The binding site on this target, a carboxypeptidase-like regulatory domain-containing protein from Hymenobacter, posed a problem of mixed chemistry. Aromatic and aliphatic side chains lay among acidic and hydroxyl groups, many of them on loops, so a binder had to cover nonpolar surface while accommodating polar neighbours. All structures and binding effects described here were computed, and would need experiments to confirm them.

Target sequence, possibly a single domain of the protein: MSPSMSQMNTFLLLLALVLSLGTAHGQPTRILTGRLLDDRLEVVPRANIYARDTILIGTTDLEGYFKLDVPVTTTTLHFTAIGYEVTTLKLSRECVNLEVLLLLASTHDFMSVRRVNRQEFKRFKHLPQLYQQAYEKGLFKSRAPCASPFFTNWVPRPANR

Starting nanobody (VHH): QVQLVESGGGLVQPGGRLRLSCAASGFDFMFANMQWYRQSPGTERELVAAISSNGGRIDYGDSVKGRFTISRDNAKTTVYLEMNSLKPEDTATYYCSAKFPTTNYWGRGTQVTVSS

Predicted starting complex, target first:
């Protein structure tokens, strides 16, 4: 609890301490909260949330909610859970309540990579309708995500080393 | 740091078998899609096989369908390539690749040579 303004000597000591911590680690942070559902609009508990590719920064609770404290420079988040495709969001400064959908992983035993990529892109393009449904059911507070979900192909093209 | 270490390559006669392994570390393997690529000198890398994080989606390059089998063991953080009925055309450096979450990581490769 912060000291009151009537405690000027204590306030000055706490301010000096805060300035010392700031110079040591320096990054401003922000709080992001939200909820994770799947494409059947069921909660996804214990999902992992990553920043900077591989750094685990949080998990969802048993009702699919999460709370993250991230550097303001964080530009992407990845949501993962067993049995689901990864969902990646591009963050914006003004978006602090993240409503996220995971798509159930599917099997494509007899499909070419091109057909799989096309089918997964079609599922990605259907996300706006799922957000609308979640909103209508009172599961999400917004009709569309404020942070942009972003599609990647299931199998990448070979890259230069 | 992400590491992918391939093993099991070698010299084998036509019609032979090999089993490649790729040991992975530095990321949450159970959520990564894994692939095998191969490259011969003077060519581009080509997809050999891919397996999704839960093992439910598998794809093969046309030239290896029916002869090669990809699998994974999430407890050992390892992906495998069983190669049967090997042909001289399968001679290449075989690379393990991981997509996690959207970034591709590559191993250093293991040589497979099919020759009498």
């Amino acid at each position: 609890m912060s000291p009151s303004m009537s405690q000027m000597n204590t306030f000055l000591l706490l301010l000096a301490l805060v300035l010392s911590l700031g110079t040591a680690h320096g990054q401003p942070t922000r709080i992001l909260t939200g909820r994770l559902l799947d494409d059947r609009l069921e909660v996804v508990p214990r999902a992992n949330i990553y920043a900077r590719d591989t750094i685990l920064i949080g998990t969802t609770d048993l009702e699919g909610y999460f709370k993250l404290d991230v550097p303001v420079t964080t530009t992407t988040l990845h949501f993962t859970a067993i049995g689901y495709e990864v969902t990646t969001l591009k963050l914006s400064r003004e978006c602090v309540n993240l409503e996220v959908l995971l798509l159930l992983a599917s099997t494509h035993d007899f499909m070419s990579v091109r057909r799989v990529n096309r089918q997964e892109f079609k599922r990605f393009k259907h996300l706006p309708q799922l957000y609308q449904q979640a909103y209508e059911k009172g599961l999400f507070k917004s009709r569309a995500p404020c942070a942009s979900p972003f599609f990647t192909n299931w199998v990448p093209r070979p890259a230069n080393r | 740091q992400v590491q992918l270490v391939e093993s099991g390559g070698g010299l084998v006669q036509p019609g032979g078998r090999l089993r490649l392994s790729c040991a992975a570390s530095g990321f949450d393997f159970m959520f990564a899609n894994m692939q095998w690529y191969r490259q011969s000198p003077g060519t581009e890398r080509e997809l050999v096989a891919a397996i999704s994080s839960n093992g439910g989606r598998i794809d093969y390059g046309d030239s290896v369908k029916g002869r090669f089998t990809i699998s994974r063991d999430n407890a050992k953080t390892t992906v495998y390539l069983e190669m049967n009925s090997l042909k001289p055309e399968d001679t290449a450096t075989y690379y393990c690749s991981a997509k996690f979450p959207t970034t591709n990581y590559w191993g250093r490769g293991t040589q497979v040579t099919v020759s009498s």

Residues are numbered sequentially along each chain, without an antibody numbering scheme. In the starting model, the binder's CDR1 met target Y50 and I82, CDR2 lay against target W154, and CDR3 and the framework reached target T152 to P158. Each variant carried one replacement and was compared with the parent, the best design up to that point.

## Variant 1: N104L

N104L, in CDR3, was assessed, and the predicted verdict was a gain. Both asparagine and leucine rested against target P156. Elsewhere, binder Q35, D59 and P101 picked up contacts with target V155, S112 and V86, respectively. Leucine is a reasonable partner for a nonpolar proline ring, but the benefit may equally have come from these wider adjustments. The variant became the parent.

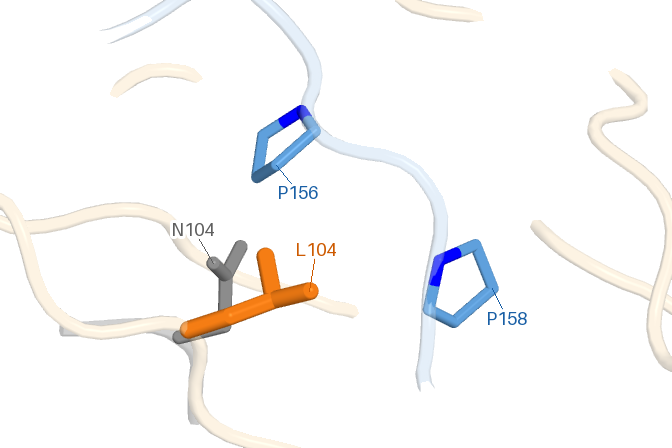
N104L is shown beside target P156 and P158, with the old side chain in gray, the new one in orange and target residues in blue. In every panel, a dashed line is a polar contact in that particular model; the text goes by what most predictions agree on, which may be fewer bonds.

## Variant 2: D28N

Predicted affinity after D28N, in CDR1, stood below that of the parent. The aspartate had hydrogen-bonded to target Y50 and lain against it, whereas the asparagine could not be placed reliably. A carboxylate accepts a hydrogen bond from a tyrosine hydroxyl more strongly than a neutral amide does, which may explain the loss. D28 was retained.

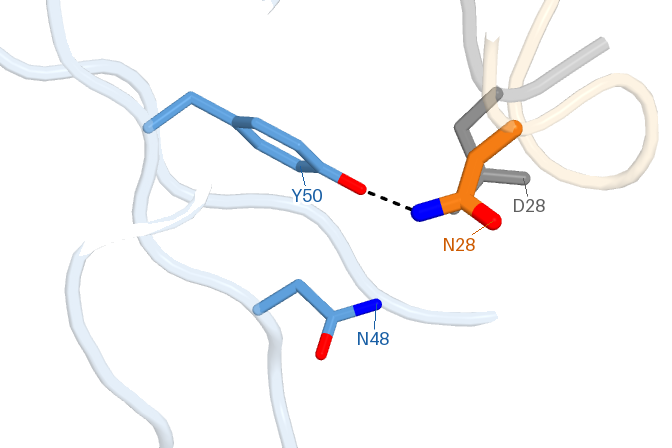
D28N is shown with target N48 and Y50.

## Variant 3: D28M

One would expect the D28M variant to bind the target far more weakly than the parent. The model offered no dependable position for methionine, which is also poorly equipped to replace the hydrogen bond to target Y50. The two replacements suggested that this position preferred a short, charged acceptor, although neither yielded a geometry that could establish it. D28 again stayed.

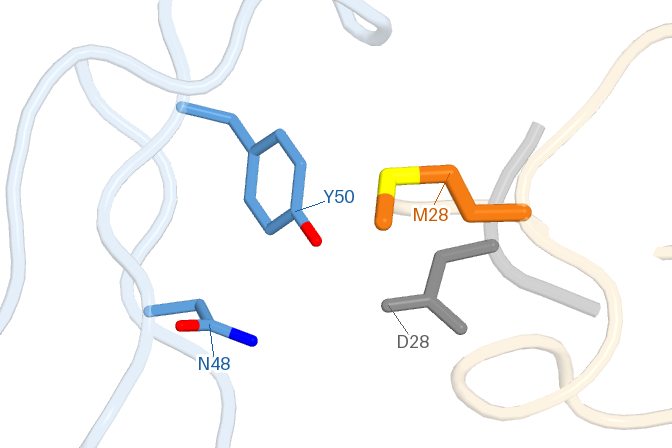
D28M is shown with target N48 and Y50.

## Variant 4: G26Q

G26Q, in CDR1, was predicted to be neutral. Glycine and glutamine both merely grazed target T54, so the added amide found no firm partner. Binder L47 gained a contact with target V155, while binder D28 lost its packing against target Y50. The parent was unchanged.

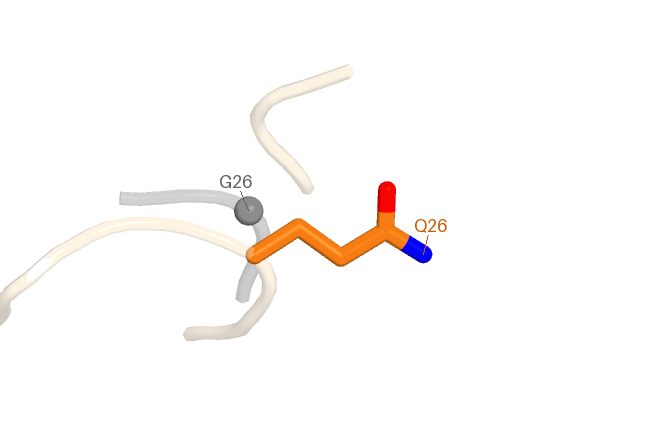
G26Q is shown, with no target residue near enough to be drawn.

## Variant 5: D59S

Modelled affinity after D59S, in CDR2, stood above that of the parent. Aspartate had lain against target S112 and V113 and hydrogen-bonded to the V113 backbone. Serine instead bonded to the backbone of target M111 and touched target W154. Next to it, binder I58 formed a main-chain hydrogen bond with target F110. Binder L47 also met target V155, while D28 gave up its packing on target Y50.

A smaller, uncharged side chain plausibly let CDR2 settle along this target loop without burying a carboxylate. D59S was carried forward with N104L.

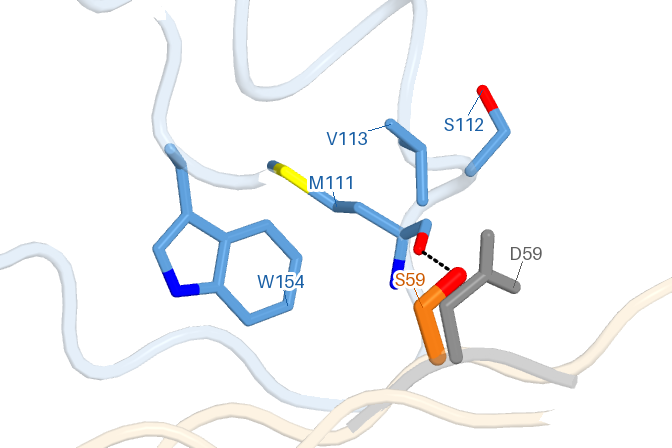
D59S is shown with target M111, S112, V113 and W154.

## Variant 6: F27I

The F27I variant, altered in CDR1, would be expected to bind about as tightly as the parent. Phenylalanine had only brushed target T54, and isoleucine made no persistent contact. Framework R45 of the binder came against target R161, with no evident net effect. The ring apparently contributed little here, and the replacement was not adopted.

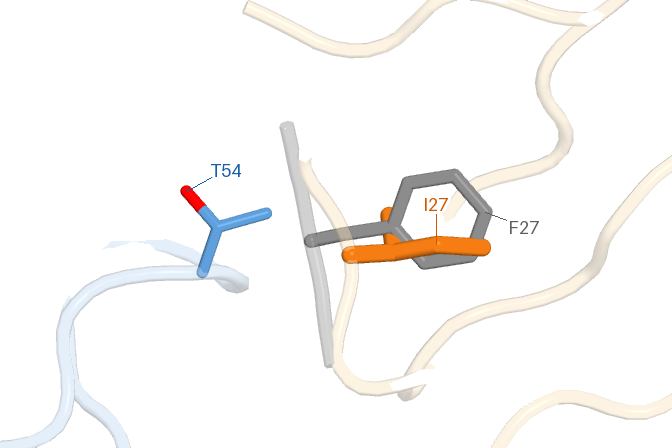
F27I is shown with target T54.

## Variant 7: Y105F

For Y105F, in CDR3, the computed verdict was neutral. Tyrosine had made glancing contact with target D53 and T54, while phenylalanine sat more firmly against T54. The hydroxyl therefore seemed dispensable, and the closer contact brought no clear advantage. The parent kept Y105.

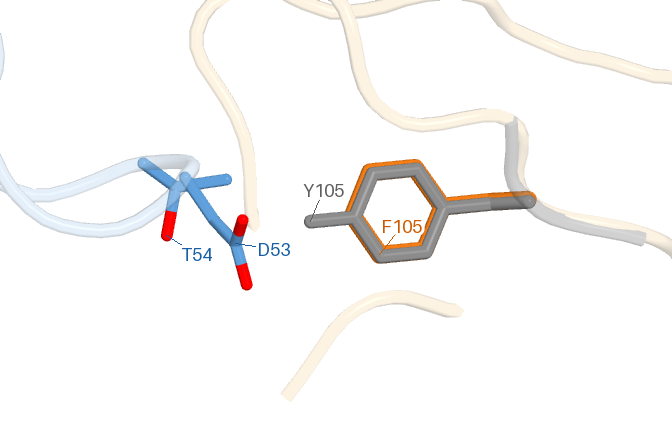
Y105F is shown with target D53 and T54.

## Variant 8: A50T

Predicted affinity after A50T, in CDR2, stood level with that of the parent. Alanine had rested on target W154, and threonine reached both W154 and V155. However, the main-chain bond between binder I58 and target F110 disappeared. The extra contact may have offset a small displacement of CDR2. A50 was retained.

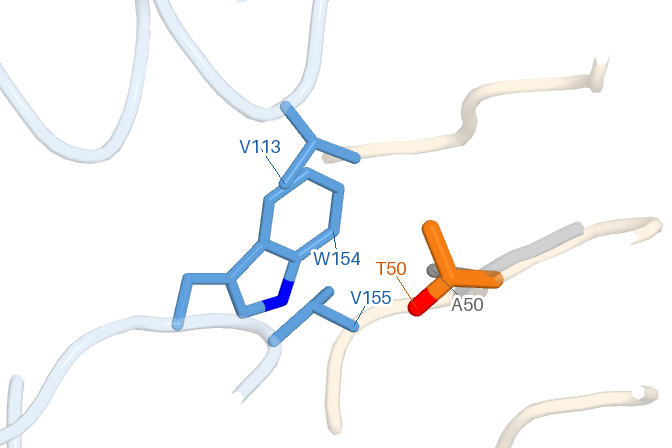
A50T is shown with target V113, W154 and V155.

## Variant 9: N33H

One would expect the N33H variant, changed in CDR1, to bind about as well as the parent. Histidine lay against target W154 as asparagine had, and the bond between binder I58 and target F110 was again lost. Placing a ring beside the tryptophan offered no apparent net benefit, and the parent stood.

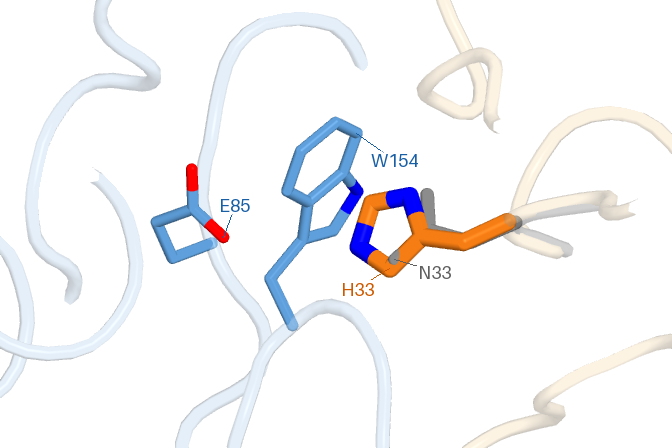
N33H is shown with target E85 and W154.

## Variant 10: F100A

F100A, in CDR3, was judged a loss in predicted binding. Phenylalanine had packed against target Y50 and T54, whereas alanine kept no lasting contact with the target. A methyl group presumably could not span the distance or cover the tyrosine as an aromatic ring did. F100 was kept.

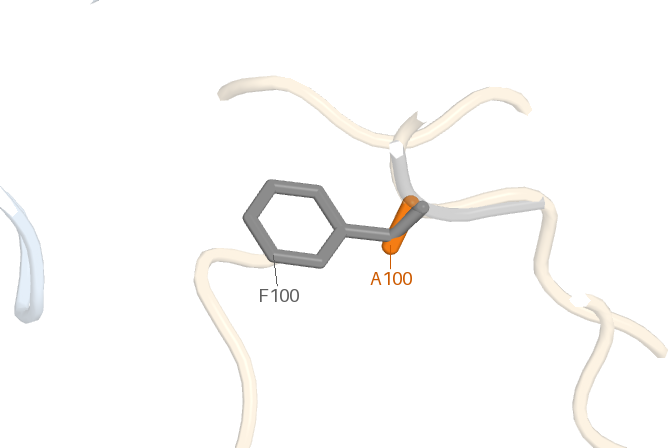
F100A is shown with the old binder overlaid on the new pose and no target residue near enough to be drawn.

## Variant 11: I58T

Computed affinity after I58T, in CDR2, was about equal to that of the parent. Threonine preserved the main-chain bond to target F110 and added a hydrogen bond to target D109. Such a bond must compete with water, which may be why it conferred no advantage. The replacement was not carried forward.

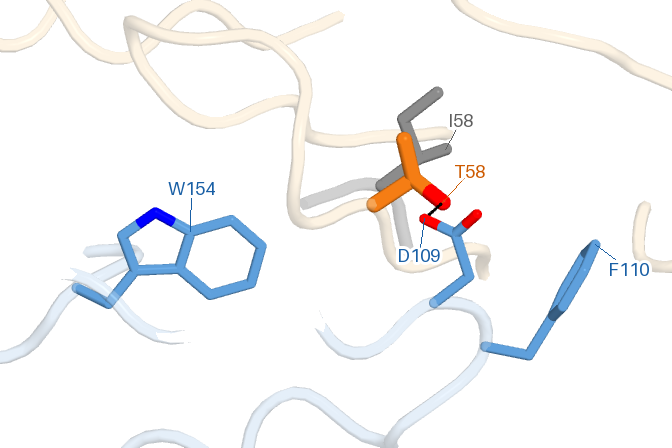
I58T is shown with target D109, F110 and W154.

## Variant 12: A50L

The A50L variant would be expected to bind far more weakly than the parent. Where alanine had touched only target W154, leucine also reached V155, and binder N54 gained a contact with target G83. However, binder I58 lost its bond to target F110, and binder S59 no longer touched W154.

Threonine had reached the same target residues and lost the same bond without a predicted penalty, so that bond alone could not explain the result. More likely, the larger leucine crowded the space around W154 and displaced CDR2 further. A50 stayed.

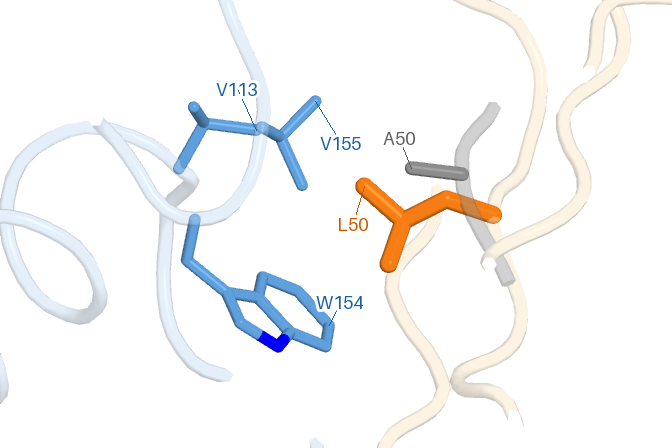
A50L is shown with target V113, W154 and V155.

## Variant 13: N54S

The predicted verdict on N54S, in CDR2, was neutral. Asparagine had only skimmed target G83, and serine had no consistent partner. Shortening this peripheral side chain apparently removed little of value. The parent was unchanged.

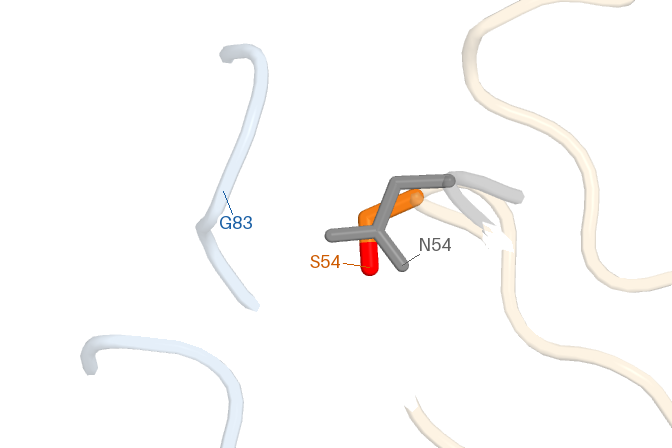
N54S is shown with target G83.

## Variant 14: G56R

Modelled affinity after G56R, in CDR2, matched that of the parent. Arginine, like glycine, made only marginal contact with target T107 and D109, and formed no salt bridge despite the nearby acid. Binder F31 gained a contact with target N48. Proximity of opposite charges was evidently insufficient, and G56 remained.

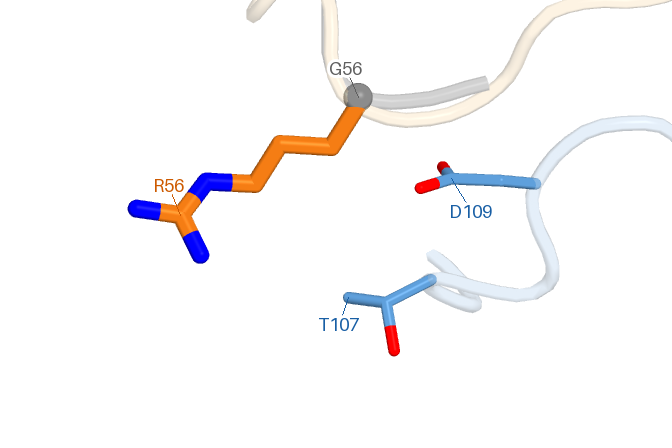
G56R is shown with target T107 and D109.

## Variant 15: L104N

One would expect the L104N variant, which restored the original CDR3 residue, to bind about as tightly as the parent. Both side chains again rested on target P156. The earlier advantage of leucine thus did not recur with S59 present, suggesting that it depended on context or was not robust. The contacts did not explain the difference. L104 was retained.

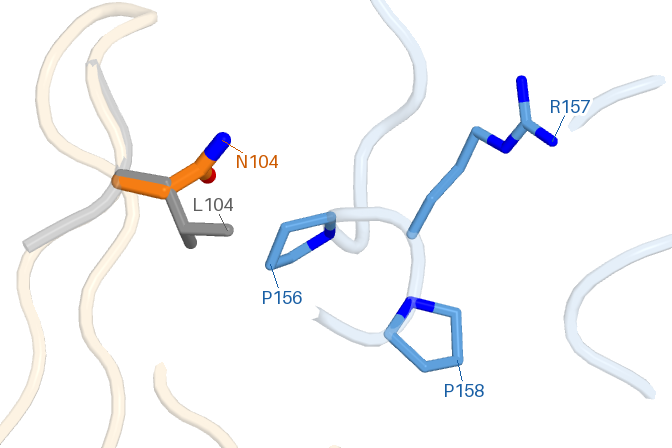
L104N is shown with target P156, R157 and P158.

## Variant 16: P101L

P101L, in CDR3, was assessed as a gain in predicted binding. Proline had touched target D53, H78 and V86. Leucine kept H78 and exchanged the others for target Y50, which binder F100 also contacted. In addition, binder N33 hydrogen-bonded to the backbone of target W154, and binder T102 met target T88.

Leucine probably suited the tyrosine's nonpolar ring, and removing proline's backbone constraint may have let CDR3 settle differently. These contributions could not be separated. The variant became the parent.

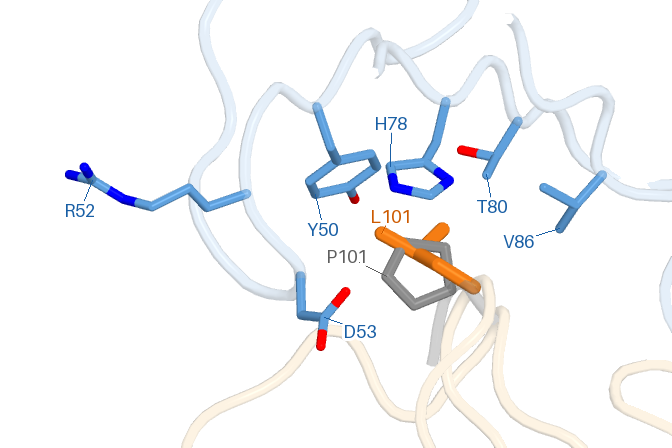
P101L is shown with target Y50, R52, D53, H78, T80 and V86.

## Final design and requirements of the site

The best design combined N104L, D59S and P101L. It was predicted to bind far better than the starting nanobody, although its modelled interface was only moderately certain.

Final sequence: QVQLVESGGGLVQPGGRLRLSCAASGFDFMFANMQWYRQSPGTERELVAAISSNGGRISYGDSVKGRFTISRDNAKTTVYLEMNSLKPEDTATYYCSAKFLTTLYWGRGTQVTVSS

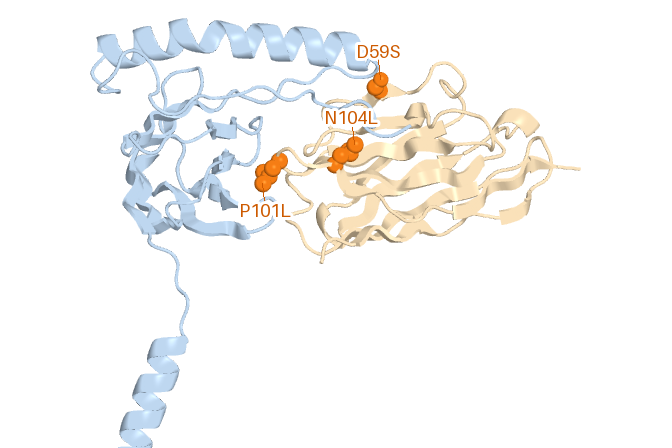
The final complex is shown with the target in pale blue, the binder in pale orange and side chains that differ from the start as orange spheres.

Around target Y50, the predictions favored a carboxylate at binder position 28, an aromatic ring at 100 and leucine over proline at 101. Around target W154, they favored a small side chain at binder position 50 and a small, neutral hydroxyl at 59, with CDR2 running along the backbone of target H108 to M111.

Other modelled contacts were never tested by replacement. Binder M30 and F31 covered target I82, R57 formed salt bridges with target E85 and E120, K99 hydrogen-bonded to target T152 and N153, and framework Y37 and W106 rested on target P158.

Binder positions 26, 27, 33, 54, 56, 58 and 105 tolerated the replacements tried without predicted benefit, and the preference for leucine at 104 was uncertain. The predictions argued against removing the charge of binder D28, truncating F100, or placing a side chain as large as leucine at position 50.